# Substitutions in a nanobody designed against phosphoglycolate phosphatase

The target is phosphoglycolate phosphatase from Gammaproteobacteria.

Target sequence: MQSSFSTPIASMLFDLDGTLVDTADDFAKVLDLMTSIAGLPAVPREAIHQTVSSGARALVELAFGIDSNAHDFKALHSTMLSLYGQQVAQTSARLYPAMDRLLSLLEERGIKWGIVTNKPEQYSIPLLRNLGLLERCQTLICPEHVTYTKPHPEPLLLACTQLGCAPEQSVYVGDHPRDITAGRDAGMHTIAAAYGYLPPSPPIAAWEADTIVADVEEIIQWLNSDSPRRHHN

Starting nanobody, numbered sequentially along the chain: QVQLQESGGGLVQAGGSLRLSCAASGITISSAALAWYRQTPGKQRERIAIIYSGGSIEYVDSVKGRFTISRDDAKNTMYLQMNSLIPEDTAVYYCNLMLLRSGLIIEFWGRGTQVTVSS

Folding the sequences together gives this model.
């Protein structure tokens, strides 16, 4: 018998953007509006996908060809966030394929699940409400709830406390190196979501996640395996 | 002071044509997105056409093929050519200007011009 955990898995926590929910289309719509009004070229979808996990500041830099020290940066960033808040109220975002089935499987098995995100609460709550996930979600940790965001382990440790679960019996799923760092430093099993919004570097093999999955089906397969493996260094 | 002044509205029989104009003063339209909205009593204002500073154009389905938005940046004026008018086109038509200035969206509205299409 191969051992991955000394006891059964107690919880699974997810990053939001690019892991639980495919949110890129909402960002693309906001950026398309801003660039169209400005008379600039539309941002390629692929570039948006590679940038989403770096946040709204990076998306502004990408769309306008500027850095955060540019004269107009603060105003552009604030404008993007305001338009994003309006867009999220009528979100085009969806759960990734098979994600609803995974969440149902967790609920059936009594495995608690929740969300730990660097996405501000003001955007996370309306998004989750519109997707019907707010009532199902057993914990939601946003930047406002902690002193330090990912890659610091604090938000994951807080989530585990709210669920009443030990980090050592818990899994964190994310699509960015900072997610894997946060999960490892929290003492959790880490799953890297290769299907998400991966940064161009470092390559996902270099993140040192315990498990890499190409889609949500592989998370389901991992949970249904004879003995899910826990890998250490 | 920025002002947008619509003109060219009025009464027209179904099947007829009208050309609306929107003259801007106090602001140059060349870097702006320009739009026409219309409003019927008791309904929300609806954007029916937009022309961006880069020249791309969008229409709602109900006016596509019948209405043509255009801009003349040298005259600081936007137009709406309305052909094959139907009674459902009866509304107050508003000129709208949007630009991204110093990172902010700045928006201006005209006071509107009435278009009435009789059957």
């Amino acid at each position: 018998m191969q051992s991955s955990f000394s006891t059964p898995i107690a919880s699974m926590l997810f990053d939001l953007d690019g892991t639980l929910v495919d949110t890129a289309d909402d960002f693309a719509k906001v950026l398309d509006l801003m660039t169209s009004i400005a008379g600039l070229p539309a941002v390629p979808r692929e570039a948006i996908h590679q940038t989403v996990s770096s946040g709204a500041r990076a998306l502004v830099e990408l769309a306008f060809g500027i850095d955060s020290n540019a004269h107009d940066f603060k105003a552009l960033h604030s404008t993007m966030l305001s338009l994003y808040g309006q867009q999220v109220a009528q979100t085009s975002a969806r759960l990734y394929p098979a994600m609803d089935r995974l969440l149902s499987l967790l609920e059936e098995r009594g495995i608690k699940w929740g969300i730990v995100t660097n996405k501000p609460e003001q955007y996370s709550i309306p998004l989750l409400r519109n997707l019907g996930l707010l009532e199902r979600c057993q914990t939601l940790i946003c930047p406002e709830h902690v002193t330090y965001t990912k890659p610091h382990p604090e938000p994951l440790l807080l989530a585990c406390t709210q669920l009443g679960c030990a980090p050592e019996q818990s899994v964190y799923v994310g699509d960015h190196p900072r997610d894997i760092t946060a999960g490892r430093d929290a003492g959790m099993h880490t799953i890297a979501a290769a299907y998400g919004y991966l940064p161009p570097s470092p390559p996902i093999a270099a993140w040192e996640a315990d498990t890499i999955v190409a889609d949500v089906e592989e998370i389901i397969q991992w949970l249904n395996s004879d003995s899910p493996r826990r890998h250490h260094n | 002071q920025v002002q947008l002044q619509e003109s060219g509205g009025g009464l027209v029989q179904a099947g007829g044509s009208l050309r609306l104009s929107c003259a801007a003063s106090g602001i140059t339209i060349s870097s702006a997105a320009l739009a026409w909205y219309r409003q019927t009593p008791g309904k929300q204002r609806e954007r029916i056409a937009i022309i961006y500073s880069g020249g791309s154009i969008e229409y709602v389905d109900s006016v596509k093929g019948r209405f043509t938005i255009s801009r003349d940046d040298a005259k600081n004026t936007m137009y709406l050519q309305m052909n094959s008018l139907i009674p459902e086109d009866t509304a107050v038509y508003y000129c709208n200007l949007m630009l991204l200035r110093s990172g902010l969206i700045i928006e201006f509205w005209g006071r509107g011009t009435q278009v009435t299409v009789s059957s």

All structures and binding outcomes here are computed, not measured.

## L104P

The first mutant puts proline in place of the binder's L104, a CDR3 residue that rests against target A75. L104P is predicted to weaken binding greatly, so the starting design remains the baseline. The mutant cannot be placed reliably on the target. Proline restricts the backbone and lacks an amide hydrogen, so it may distort the loop.

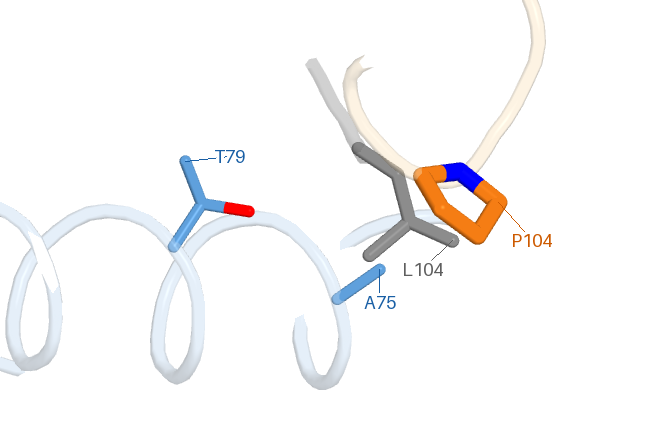
L104P, laid onto the earlier pose near target A75 and T79, with the old side chain gray, the new one orange and target residues blue. In every panel, a dashed line is a polar contact in that particular model; a bond that most other predictions lack is treated as absent in the text.

## G103E

The neighboring binder residue, G103, hydrogen-bonds through its backbone to target T79. With G103E, the binder likely ranks far below the baseline, and glycine stays. No dependable binding geometry emerges. The loop may need glycine's flexibility, or there may be little room for a side chain.

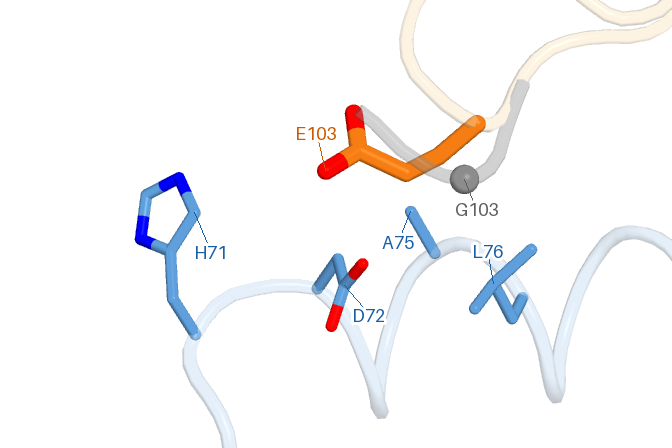
G103E with target H71, D72, A75 and L76.

## L100I

L100, in the binder's CDR3, nestles against the hydrophobic target residues I37, A38 and F64. When L100I is applied, binding is expected to weaken, and the substitution is dropped. The mutant's position on the target is uncertain, so contacts offer no explanation. Isoleucine branches closer to the backbone, a difference that this particular design may accommodate poorly.

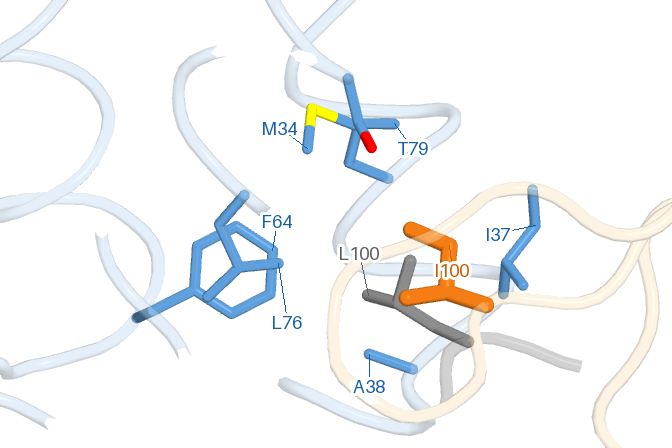
L100I with target M34, I37, A38, F64, L76 and T79.

## I105T

The binder's I105, also in CDR3, lies against target T79. Due to I105T, the predicted interaction is severely undermined, and the baseline stands. Again there is no trustworthy pose. Threonine keeps the branching but is smaller and more polar, which suggests that nonpolar surface matters here.

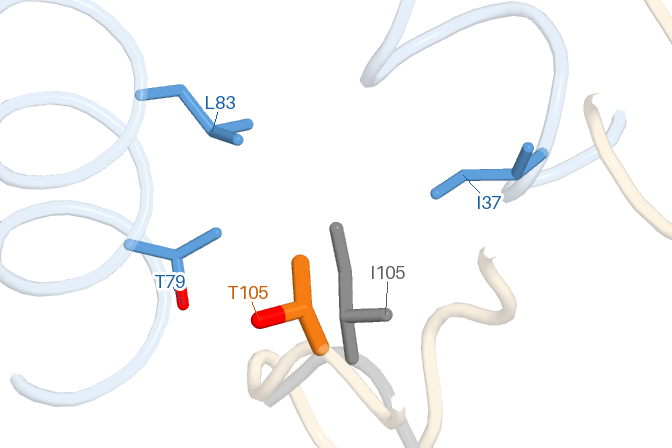
I105T with target I37, T79 and L83.

## Y52L

In the binder's CDR2, Y52 packs against target S36. Computed against the baseline, Y52L is strongly positive for binding, and this mutant becomes the baseline.

Leucine still touches S36 and also reaches target D32 and L33. Elsewhere on the binder, S53 gains backbone and side-chain hydrogen bonds to S36, and E58 now leans on target K29. A plausible reading is that removing the bulky ring lets CDR2 settle more closely along the target helix.

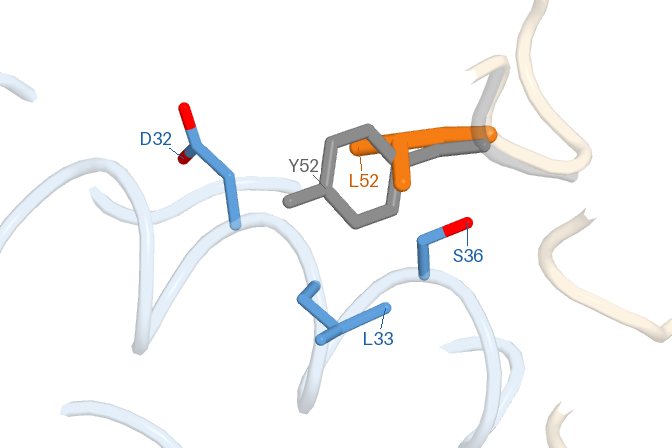
Y52L with target D32, L33 and S36, the old binder laid onto the new pose.

## S31R

S31, in the binder's CDR1, only grazes target S36 and I37. S31R has no appreciable effect on predicted binding and is not kept. Arginine makes similarly faint contact with target I37 and A38. The position probably lies at the rim of the interface, where a long, charged side chain can extend into solvent.

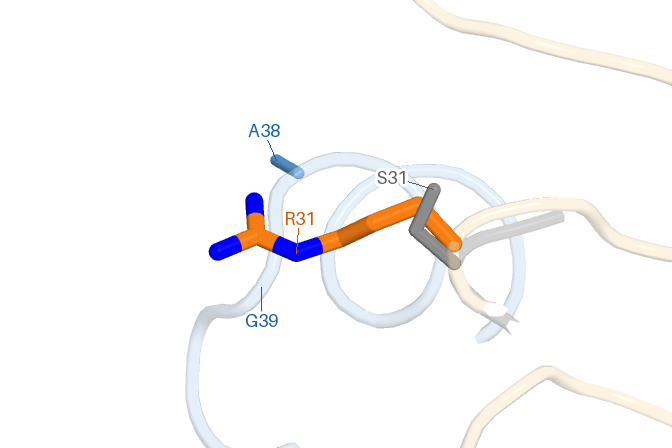
S31R with target A38 and G39.

## G103L

Leucine now replaces binder G103, whose backbone bonds to target T79. With G103L, the binder is predicted to rank far below the baseline, which is retained.

Leucine meets target D72, but the T79 hydrogen bond disappears. Binder L100 also loses target F64, and binder I105 loses the contact with target L83 that it has in the baseline. The added side chain appears to push CDR3 out of its seat.

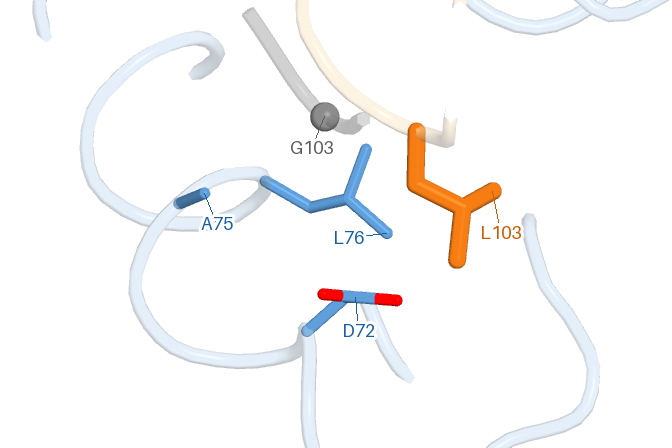
G103L with target D72, A75 and L76.

## E58K

E58, in the binder's CDR2, lies against target K29 and forms a salt bridge with it. When E58K is applied, modelled binding weakens sharply, so the substitution is rejected. The new lysine hardly reaches K29. Reversing the charge removes the salt bridge and probably adds repulsion between the two lysines.

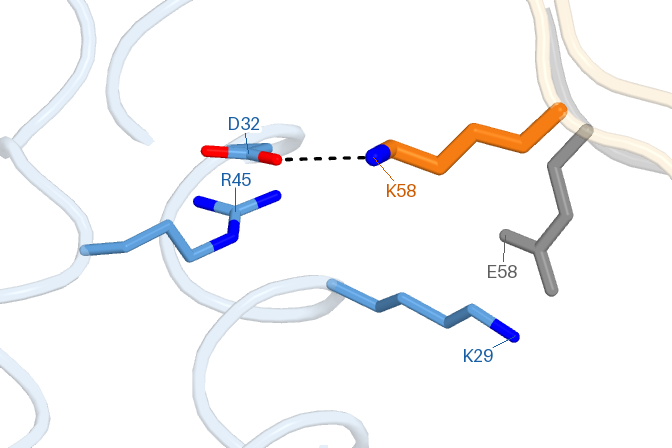
E58K with target K29, D32 and R45.

## A33T

The binder's A33, in CDR1, makes only glancing contact with target L33 and I37. Due to A33T, the computed interaction is greatly undermined, and alanine stays.

Threonine hydrogen-bonds to the backbone of target S36 and I37 and to the S36 side chain. It also packs against I37, as binder M98 and I105 now do. However, binder E58 loses its packing and salt bridge with target K29 and sits near the negatively charged target D32. The larger residue seems to shift the binder, at an electrostatic cost that outweighs the new contacts.

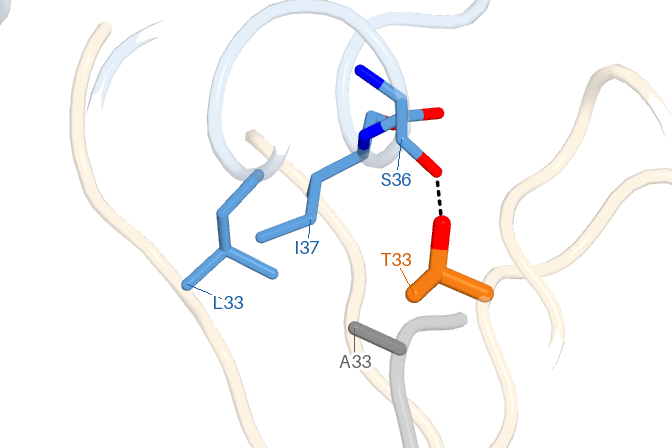
A33T with target L33, S36 and I37.

## S102F

S102, in the binder's CDR3, brushes target D72 and A75. Computed against the baseline, S102F is negative for binding and is discarded. Phenylalanine touches the same residues just as lightly, so the contacts do not explain the loss. One possibility is that the ring finds nowhere to bury itself.

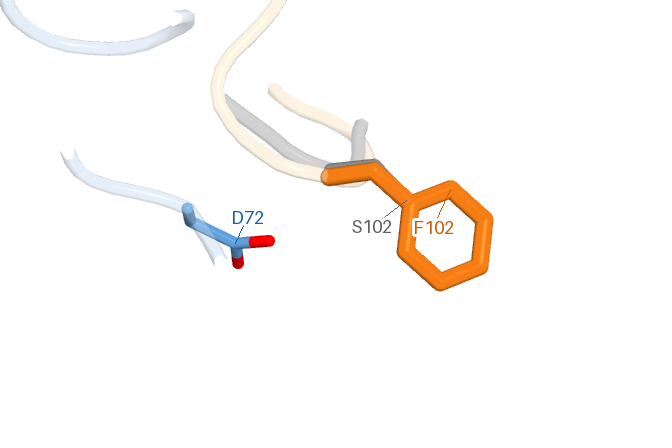
S102F with target D72.

## E58D

Aspartate shortens binder E58, the salt-bridge partner of target K29, by one methylene group. E58D improves predicted binding, and the baseline becomes Y52L+E58D.

Both the packing and the salt bridge with K29 survive, and binder I50 gains contact with target L33. The shorter acid may preserve the charge pair while letting CDR2 draw nearer to the helix.

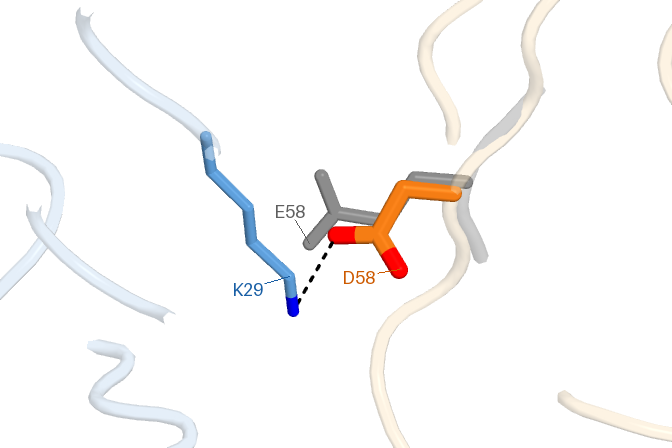
E58D with target K29.

## S31R revisited

In this baseline, binder S31 still skims target S36 and I37. With S31R, the binder likely ranks alongside the baseline, and serine is kept. Arginine makes the same marginal contacts, again suggesting that this side chain contributes little.

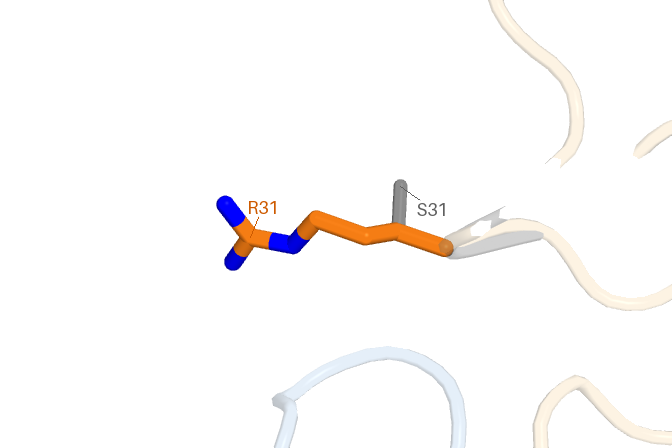
S31R, with no target residue close enough to be drawn.

## L104P revisited

Binder L104 continues to rest on target A75. When L104P is applied, binding is expected to weaken drastically, and the baseline is unchanged. As before, the mutant has no reliable pose. The gains in CDR2 apparently cannot compensate for proline at this point in CDR3.

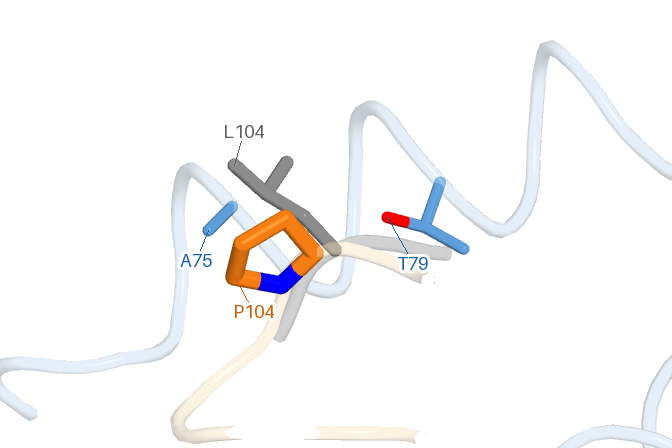
L104P with target A75 and T79.

## G103D

Aspartate takes the place of binder G103, which has its backbone hydrogen bond to target T79. Due to G103D, the modelled interaction is undermined, and glycine remains.

The hydrogen bond is lost, and aspartate presses against target D72, a like charge. Binder L100 loses target F64, while binder I105 trades target L83 for I37. Repulsion may contribute, but neutral leucine causes the same contact losses. Poor tolerance of a side chain would better explain all three substitutions tried here.

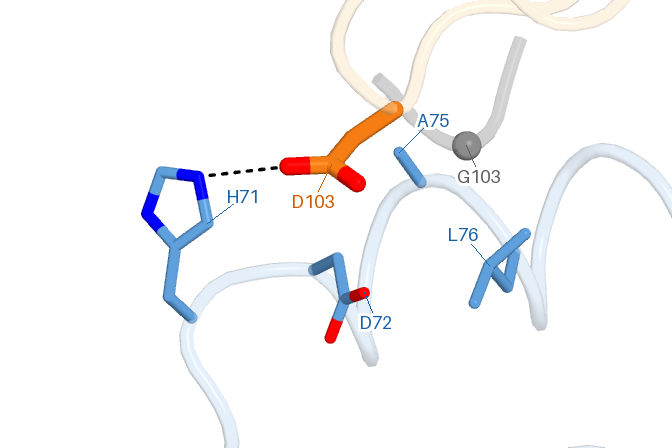
G103D with target H71, D72, A75 and L76.

## D58T

Binder D58 packs against target K29 and pairs with its charge. Computed against the baseline, D58T is negative for binding and is not adopted. Threonine forms no salt bridge and scarcely contacts K29. Together with the larger penalty for lysine in the earlier baseline, this suggests that negative charge is what position 58 supplies.

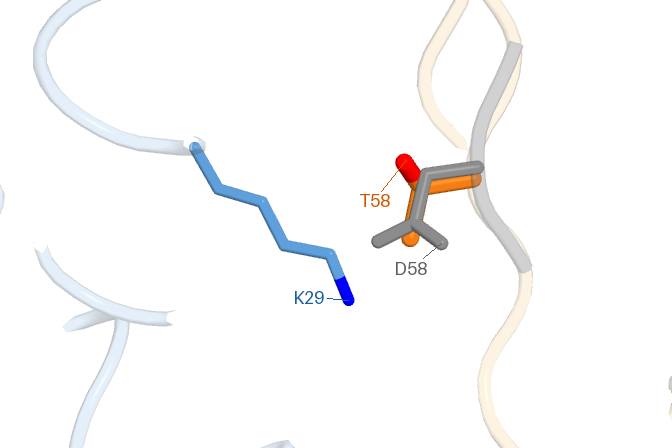
D58T with target K29.

## L100I revisited

Binder L100 still contacts target I37, A38 and F64. L100I has essentially no effect on predicted binding here, and the baseline keeps leucine.

Isoleucine holds I37 and A38 but gives up F64. The same substitution is unfavorable in the starting design, so the remodelled CDR2 may anchor the binder well enough to absorb a small packing defect. A substitution's effect can depend on the sequence that carries it.

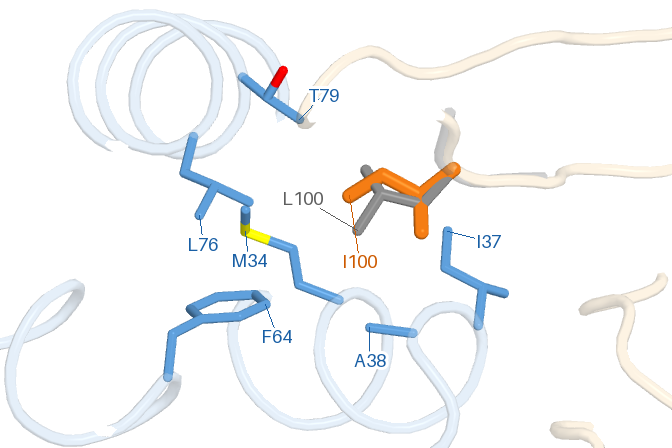
L100I with target M34, I37, A38, F64, L76 and T79.

## The resulting design

The best design is Y52L+E58D. Its predicted binding is far better than that of the starting nanobody, and its interface is modelled with confidence.

Final sequence: QVQLQESGGGLVQAGGSLRLSCAASGITISSAALAWYRQTPGKQRERIAIILSGGSIDYVDSVKGRFTISRDDAKNTMYLQMNSLIPEDTAVYYCNLMLLRSGLIIEFWGRGTQVTVSS

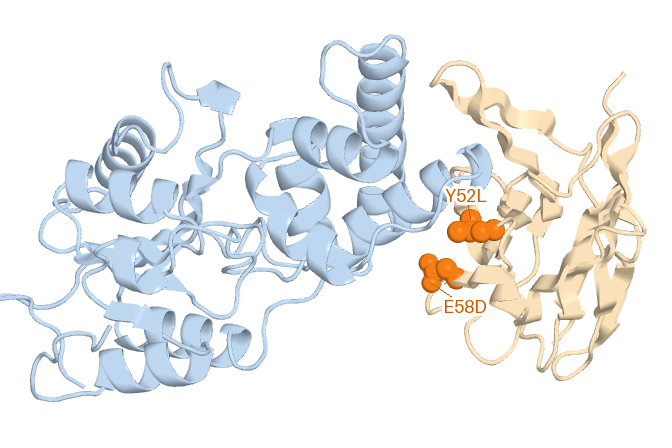
The whole final complex, with the target pale blue, the binder pale orange and the side chains changed by Y52L+E58D as orange spheres.

## What this target wants from a binder

The predictions favor a binder that grips a mostly helical surface with CDR2 and CDR3. In CDR2, they prefer leucine to tyrosine at 52, against target D32, L33 and S36. Position 58 calls for an acid facing target K29, with aspartate ahead of glutamate. Binder S53 adds hydrogen bonds to S36, and binder I50 covers L33.

In CDR3, they favor glycine at 103, whose backbone bonds to target T79, surrounded by aliphatic residues. Binder L100 meets target I37, A38 and F64, although isoleucine is tolerated in the final design. Binder L104 meets target A75, and binder I105 meets target T79 and L83. Further contacts, untested by substitution, join binder M98 to target L33, and framework R47 and D61 to target Q90 and R94, respectively.

The predictions disfavor proline at binder position 104, a side chain at 103, phenylalanine at 102, threonine at 33 or 105, and loss of the negative charge at 58. Arginine at 31 brings no benefit. Overall, they favor preserving the K29 salt bridge and the seating of CDR3 over adding contacts that disturb either.